# Side-chain swaps in a minibinder against a Thermotoga IrrE-like protein

The starting design was a 64-residue, three-helix minibinder against an IrrE N-terminal-like domain-containing protein from Thermotoga. All structures and binding effects described here were computed, and none was measured.

Target sequence: MINLELGKDFLDRFTKVCEFLRVEPSLDVVVFECESLEEFHEITGMPYHTGGVYHEGVIYTQPLDVLRRKNSLEATILHELLHHVLEMYFDLPRWMEEGVVLAVLGVKPEEVFGYHRDCLLRFMEKVRYEEIPDLVDRYRRSSVERR

Starting binder: MDYDDEDREDRERRLNRPERRLRIARIAIEDYIRAVEEDGLSPEEAAALLEELIRAVDRVLAPI

A model of the two together, with the target as the first chain:
Amino acid sequence: MINLELGKDFLDRFTKVCEFLRVEPSLDVVVFECESLEEFHEITGMPYHTGGVYHEGVIYTQPLDVLRRKNSLEATILHELLHHVLEMYFDLPRWMEEGVVLAVLGVKPEEVFGYHRDCLLRFMEKVRYEEIPDLVDRYRRSSVERR
Amino acid sequence: MDYDDEDREDRERRLNRPERRLRIARIAIEDYIRAVEEDGLSPEEAAALLEELIRAVDRVLAPI
Repeated sequence: MINLELGKDFLDRFTKVCEFLRVEPSLDVVVFECESLEEFHEITGMPYHTGGVYHEGVIYTQPLDVLRRKNSLEATILHELLHHVLEMYFDLPRWMEEGVVLAVLGVKPEEVFGYHRDCLLRFMEKVRYEEIPDLVDRYRRSSVERR
Repeated sequence: MDYDDEDREDRERRLNRPERRLRIARIAIEDYIRAVEEDGLSPEEAAALLEELIRAVDRVLAPI
């Protein structure tokens, strides 16, 4: 359950991406707002240029006011929410899941760093955009599995 | 990247600690209660939100 005010444009974009991926949109996550950048780093181990992390039903974030000042709040939440939806329906290799998220969001390699960039480059070498729905469908979980 | 995988494994161990997952589940429940009390939800809206809460709590507690 997301306890954030999200704009109509965010919800429309999220819905369109879920339709493209052939999955049902879901907002069934808990947002854990870290109290500081230091706490975020201590909890997640992620560098400060990473605004959020999704894990098992929880989106951990930097302080929301920090993300708002960086004008990255909605992009951060959308990125992590796509991990949530993908993990509900598919058992993807980690690099592929990251590649899918970045690719469907239209992220370019020069816009990301480190692990995210490596995943996106690896993904783009192997997969054309239009192939993504069929690709992820190969990893679909059985209909009765819940995470 | 092999060393990135090790960092991810360490992160997941920290995030899967039972006491943390239980605290997050409690936060989700408190957020639901606050939403019902403050937003004037119809019975149908409150029930739908409760179903979302239950699924979210199940996911939060699944690692433990």

On binder helix 1, Leu15 lay against target Ile43, His55 and Tyr60, and Asn16 hydrogen-bonded to that same histidine. Helix 2 placed Ile24 on a hydrophobic strand surface formed by target Val30, Phe32, Val58 and Tyr60. Nearby, binder Arg21 hydrogen-bonded to target Tyr60 and the backbone of His55 and Glu56. Helix 3 ran past target Asp28, a loop residue that formed a salt bridge with binder Arg55 and also sat close to binder Glu52.

## 1. R8M

The helix 1 swap R8M gave a predicted loss. Binder Arg8 had rested against target Arg94 despite their shared positive charge. Methionine removed that repulsion, but the design could not be placed reliably on the target, so no contacts explained the loss. The starting design was kept.

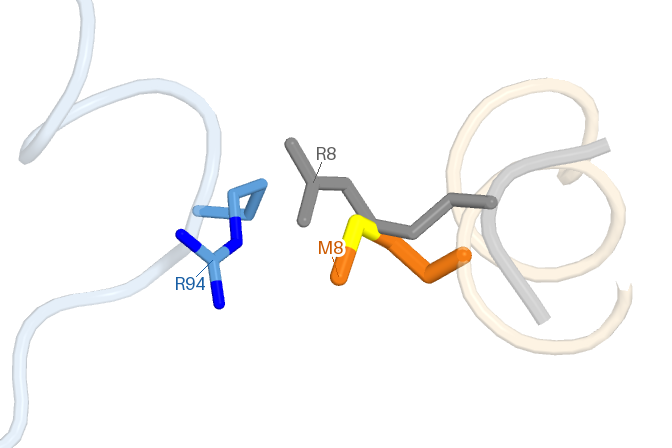
R8M beside target Arg94, with the old side chain in gray, the new one in orange and target residues in blue. Here and below, any dashes link polar atoms that lie close in one sampled model; the description keeps to bonds found in a majority of the models.

## 2. R20L+I24V

With R20L+I24V, both in helix 2, predicted affinity increased. Binder Arg20 had touched only target Ile43, whereas Leu20 reached Phe32, Ile43 and Tyr60. Binder Val24 kept the partners of the larger isoleucine, and binder Arg23 gained a salt bridge to target Glu39. Leucine plausibly suited this nonpolar patch better than arginine, although neither swap was tested alone. Both were carried forward.

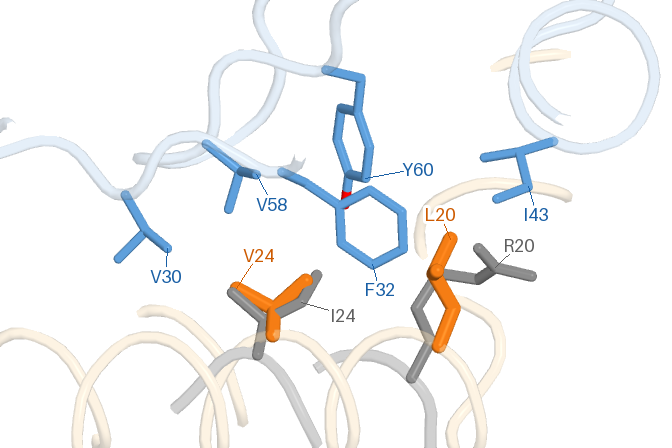
R20L+I24V among target Val30, Phe32, Ile43, Val58 and Tyr60.

## 3. R8D

R8D left predicted affinity about the same and was not kept. Binder Asp8 still lay against target Arg94, now without the like-charge pairing, but no salt bridge formed. Binder Arg11 also lost contact with target Met46. The sign of the charge at position 8 seemed to matter little.

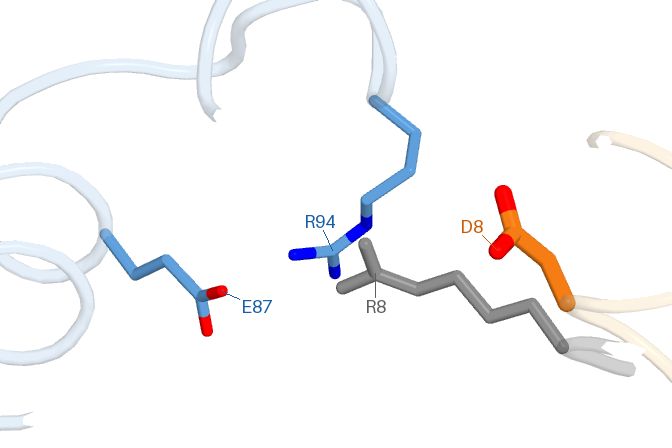
R8D with target Glu87 and Arg94.

## 4. R17I

A large predicted loss followed R17I. Binder Arg17, in the loop between helices 1 and 2, had only grazed target Ile43, and the isoleucine design had no dependable binding arrangement. So faint a contact did not explain the loss. A hydrophobic, beta-branched residue may have suited the connecting loop poorly.

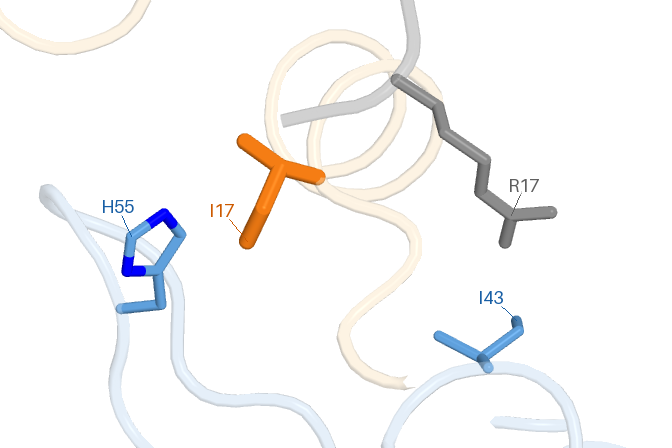
R17I overlaid on the earlier design's pose, near target Ile43 and His55.

## 5. R8Y+V24P

R8Y+V24P was inferior by the score to the best design so far. Binder Tyr8 stayed against target Arg94 and added a hydrogen bond to it. Binder Pro24 kept target Val30, Phe32 and Val58 but lost Tyr60. Proline lacks the amide hydrogen needed for regular helical bonding, making it the likelier cause, though the swaps were not separated.

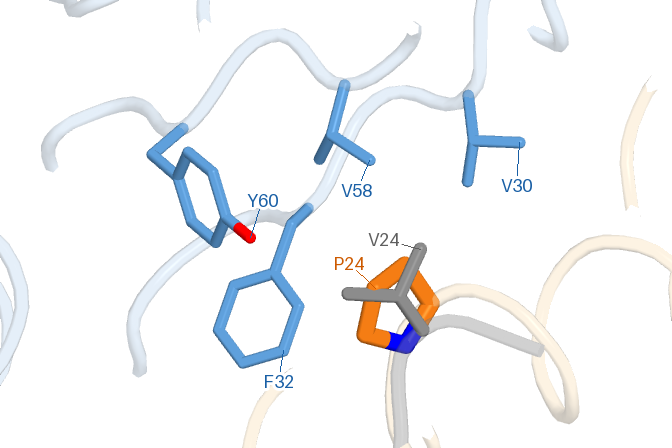
V24P facing target Val30, Phe32, Val58 and Tyr60.

## 6. D4I+L15K

Predicted affinity decreased sharply with D4I+L15K. Binder Asp4, in the N-terminal loop, had touched target Tyr115, while binder Leu15 had nestled among target Ile43, Thr44, His55 and Tyr60. No trustworthy placement emerged for the new design. Forcing a charged lysine into that largely nonpolar site was probably costly, but D4I may also have contributed.

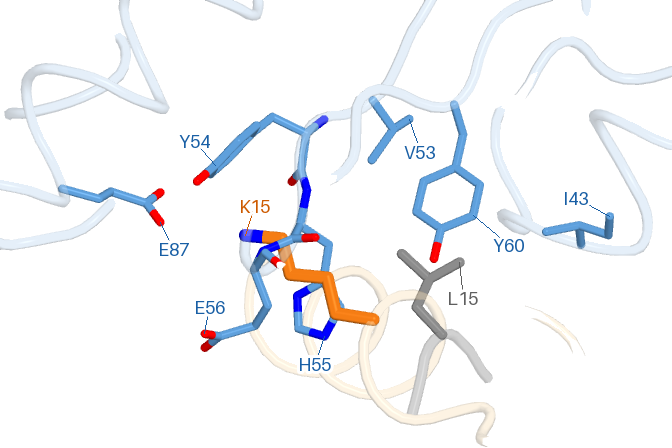
L15K overlaid on the earlier design's pose, with target residues including Ile43, His55 and Tyr60.

## 7. D5M

D5M made no appreciable difference to predicted affinity. Binder Asp5 in helix 1 had formed a salt bridge with target Arg94, while methionine found no lasting partner. The bridge apparently added little, as is common for ion pairs exposed to water. The swap was not retained.

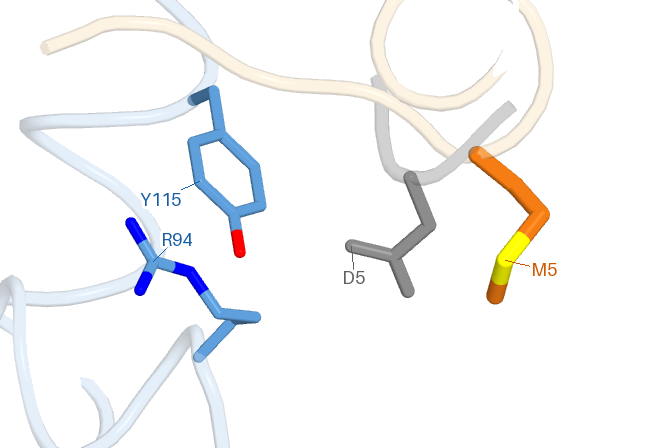
D5M near target Arg94 and Tyr115.

## 8. R23K

R23K, in helix 2, produced a predicted gain. Binder Lys23 stayed against target Phe32 but gave up arginine's salt bridge to Glu39. Elsewhere, binder Tyr3 gained packing and a hydrogen bond at the backbone of target Gly114, and binder Glu52 reached target Met1, while binder Val24 lost target Tyr60. These mixed changes offered no clear explanation. Lys23 joined Leu20 and Val24 in the best design so far.

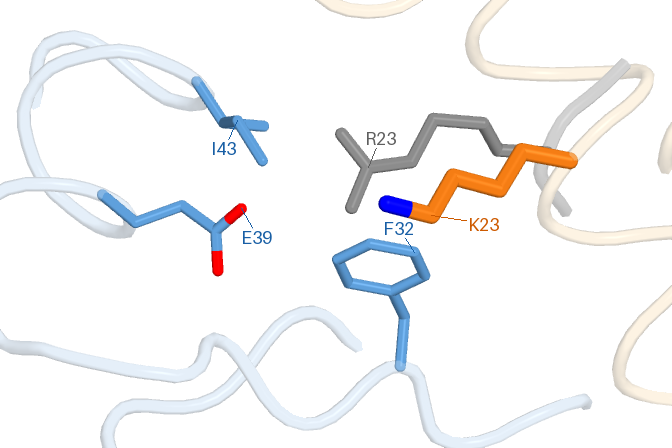
R23K with target Phe32, Glu39 and Ile43.

## 9. L15E

L15E was expected to reduce affinity greatly. Binder Leu15 had bridged target Ile43 and Thr44 on a helix and His55 and Tyr60 on the strands. With glutamate there, the binder's position became uncertain. This single swap supported the inference from design 6 that the site called for a nonpolar side chain, since stripping water from a charged group is costly.

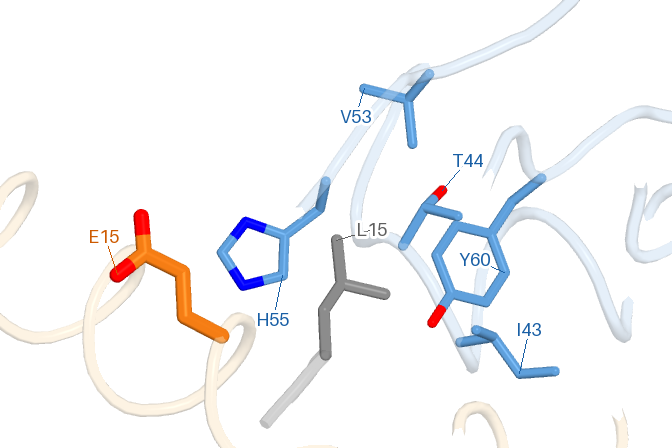
L15E overlaid on the earlier design's pose, among target Ile43, Thr44, Val53, His55 and Tyr60.

## 10. L20I

Predicted affinity was lower with L20I. In the best design so far, binder Leu20 rested on target Tyr60 alone, and isoleucine touched both Tyr60 and Ile43. Farther away, binder Ala28, Glu52 and Arg55 lost packing against target Val30, Met1 and Asp28, respectively. Branching closer to the backbone may have altered how the helices sat, outweighing new salt bridges to target Glu39 and Glu42.

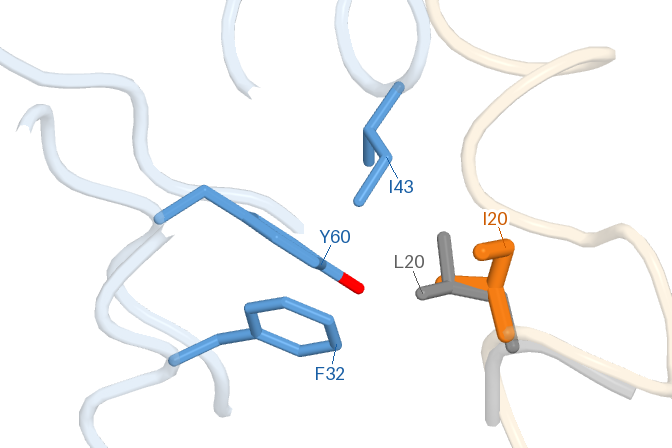
L20I beside target Phe32, Ile43 and Tyr60.

## 11. A28F

The helix 2 swap A28F was far inferior by the score. Both alanine and phenylalanine contacted target Val30, so the ring gained no new partner. Binder Tyr3 meanwhile lost its hydrogen bonds to the backbone of target Gly114 and Tyr115. The site may have had room only for a small residue, although the local contacts did not establish this.

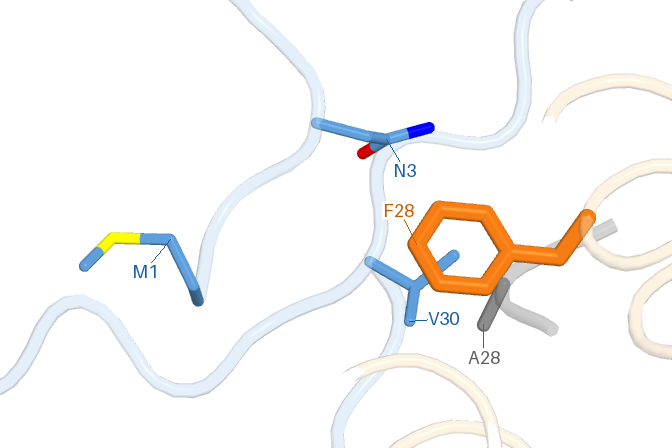
A28F with target Met1, Asn3 and Val30.

## 12. E52R

E52R, in helix 3, was expected to enhance affinity. Binder Glu52 had touched target Met1 while holding a negative charge near target Asp28. Arg52 instead formed a salt bridge with that aspartate, lay against it and target Ile2, and hydrogen-bonded to the backbone of target Leu27. Turning repulsion into attraction probably accounted for the gain, and the swap was carried forward.

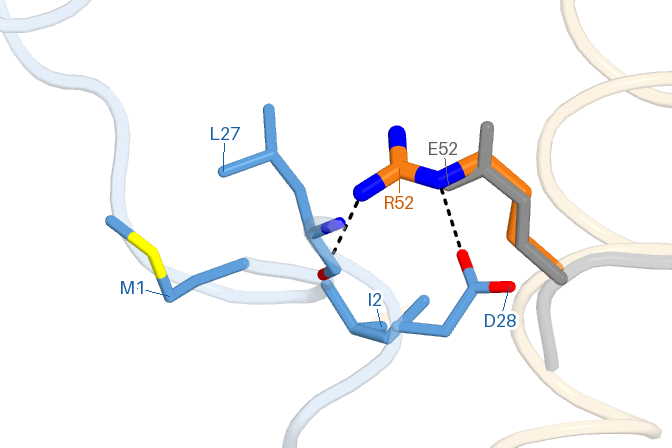
E52R near target Met1, Ile2, Leu27 and Asp28.

## 13. D2W

With D2W, predicted affinity was essentially unchanged. Binder Asp2 in the N-terminal loop had only brushed target Tyr115, and tryptophan made no persistent contact, though binder Asp4 now touched that tyrosine. A large ring on a probably mobile terminus seemed to offer little, and Asp2 was kept.

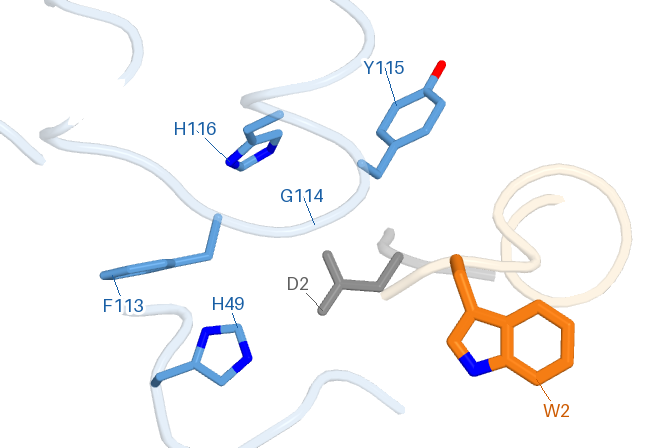
D2W with target His49, Phe113, Gly114, Tyr115 and His116.

## 14. L20F

L20F led to a predicted loss. Binder Phe20 contacted target Ile43 in place of leucine's partner, Tyr60. Binder Arg21 lost its hydrogen bond to the backbone of target His55, and binder Arg52 lost its salt bridge to target Asp28. The bulkier ring appeared to disturb polar contacts both nearby and on helix 3.

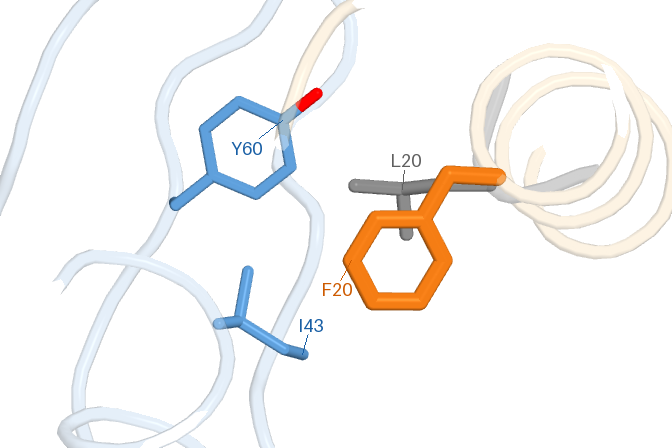
L20F beside target Ile43 and Tyr60.

## 15. L20Y

Predicted affinity was much lower with L20Y. Binder Tyr20 also traded target Tyr60 for Ile43, and its hydroxyl found no hydrogen-bond partner on the target. Target His55 lost both its packing with binder Asn16 and its backbone hydrogen bond from binder Arg21. The polar tip may have added a penalty to that of aromatic bulk.

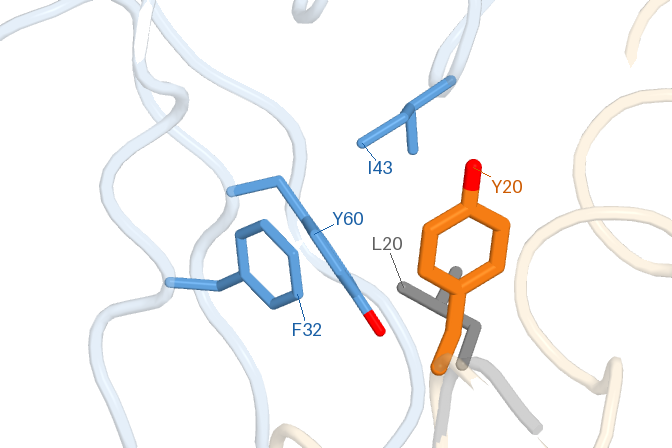
L20Y with target Phe32, Ile43 and Tyr60.

## 16. L20V

L20V brought a large predicted loss. Binder Val20 still touched target Tyr60, but binder Arg21 lost its hydrogen bonds to the backbone of target His55 and Glu56, and binder Asn16 no longer lay against the histidine. New salt bridges to target Glu39 and Glu42 did not compensate. The shorter, beta-branched side chain may have held helix 2 at a less suitable spacing.

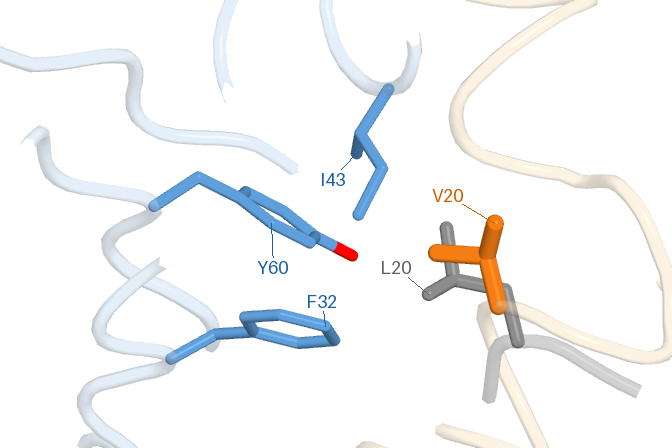
L20V among target Phe32, Ile43 and Tyr60.

## 17. R59A

Predicted affinity decreased greatly with R59A. Binder Arg59 on helix 3 had hydrogen-bonded to target Tyr54, lain along Glu56 and Gly57, and formed a salt bridge with Glu56. Alanine kept none of these contacts. The binder shifted, and its Arg21 lost the hydrogen bonds to the backbone of target His55 and Glu56. The long, charged side chain had probably helped anchor the binder at this loop, and it was retained.

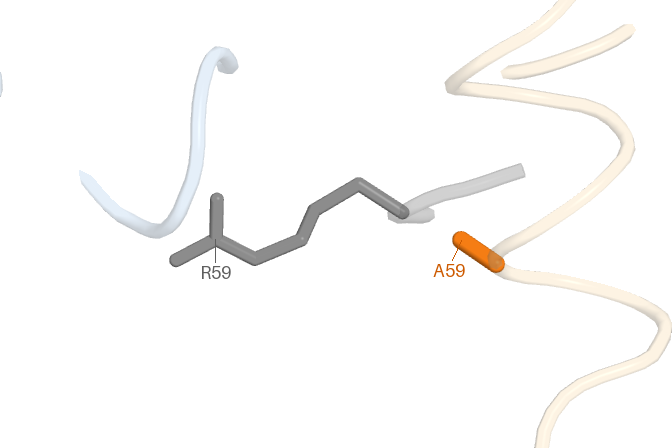
R59A with the old binder overlaid on the new pose and no target residue close enough to be drawn.

## The final design

Design 12 was the best overall. It carried R20L+R23K+I24V+E52R, was far superior by the score to the starting design, and had a confidently predicted interface.

Final binder: MDYDDEDREDRERRLNRPELRLKVARIAIEDYIRAVEEDGLSPEEAAALLERLIRAVDRVLAPI

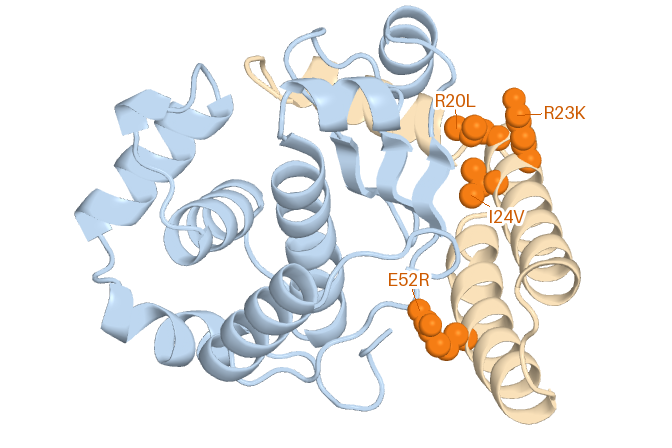
The final complex, with the target in pale blue, the binder in pale orange and side chains that differ from the start as orange spheres.

## What this target wants from a binder

The predictions favored closely fitted aliphatic side chains over target Val30, Phe32, Ile43, Val58 and Tyr60. On the binder, this meant leucine at positions 15 and 20 and a small alanine at 28. Valine served at 24, though its own contribution was never isolated, and lysine was preferred to arginine at 23 for unclear reasons.

Around that patch, they favored binder arginines facing target acids, with Arg52 beside Asp28 and Arg59 beside Glu56. Binder Arg21 was never swapped, but several inferior designs lost its hydrogen bonding to the target backbone, suggesting that it was worth preserving. Swaps at binder positions 2, 5 and 8 brought no predicted gain.

The changes to avoid in the binder, by these predictions, were a charge at 15, aromatic or beta-branched residues at 20, a bulky ring at 28, an acid at 52 and a cut to alanine at 59. Methionine at 8, isoleucine at loop position 17 and probably proline within helix 2 were also disfavored.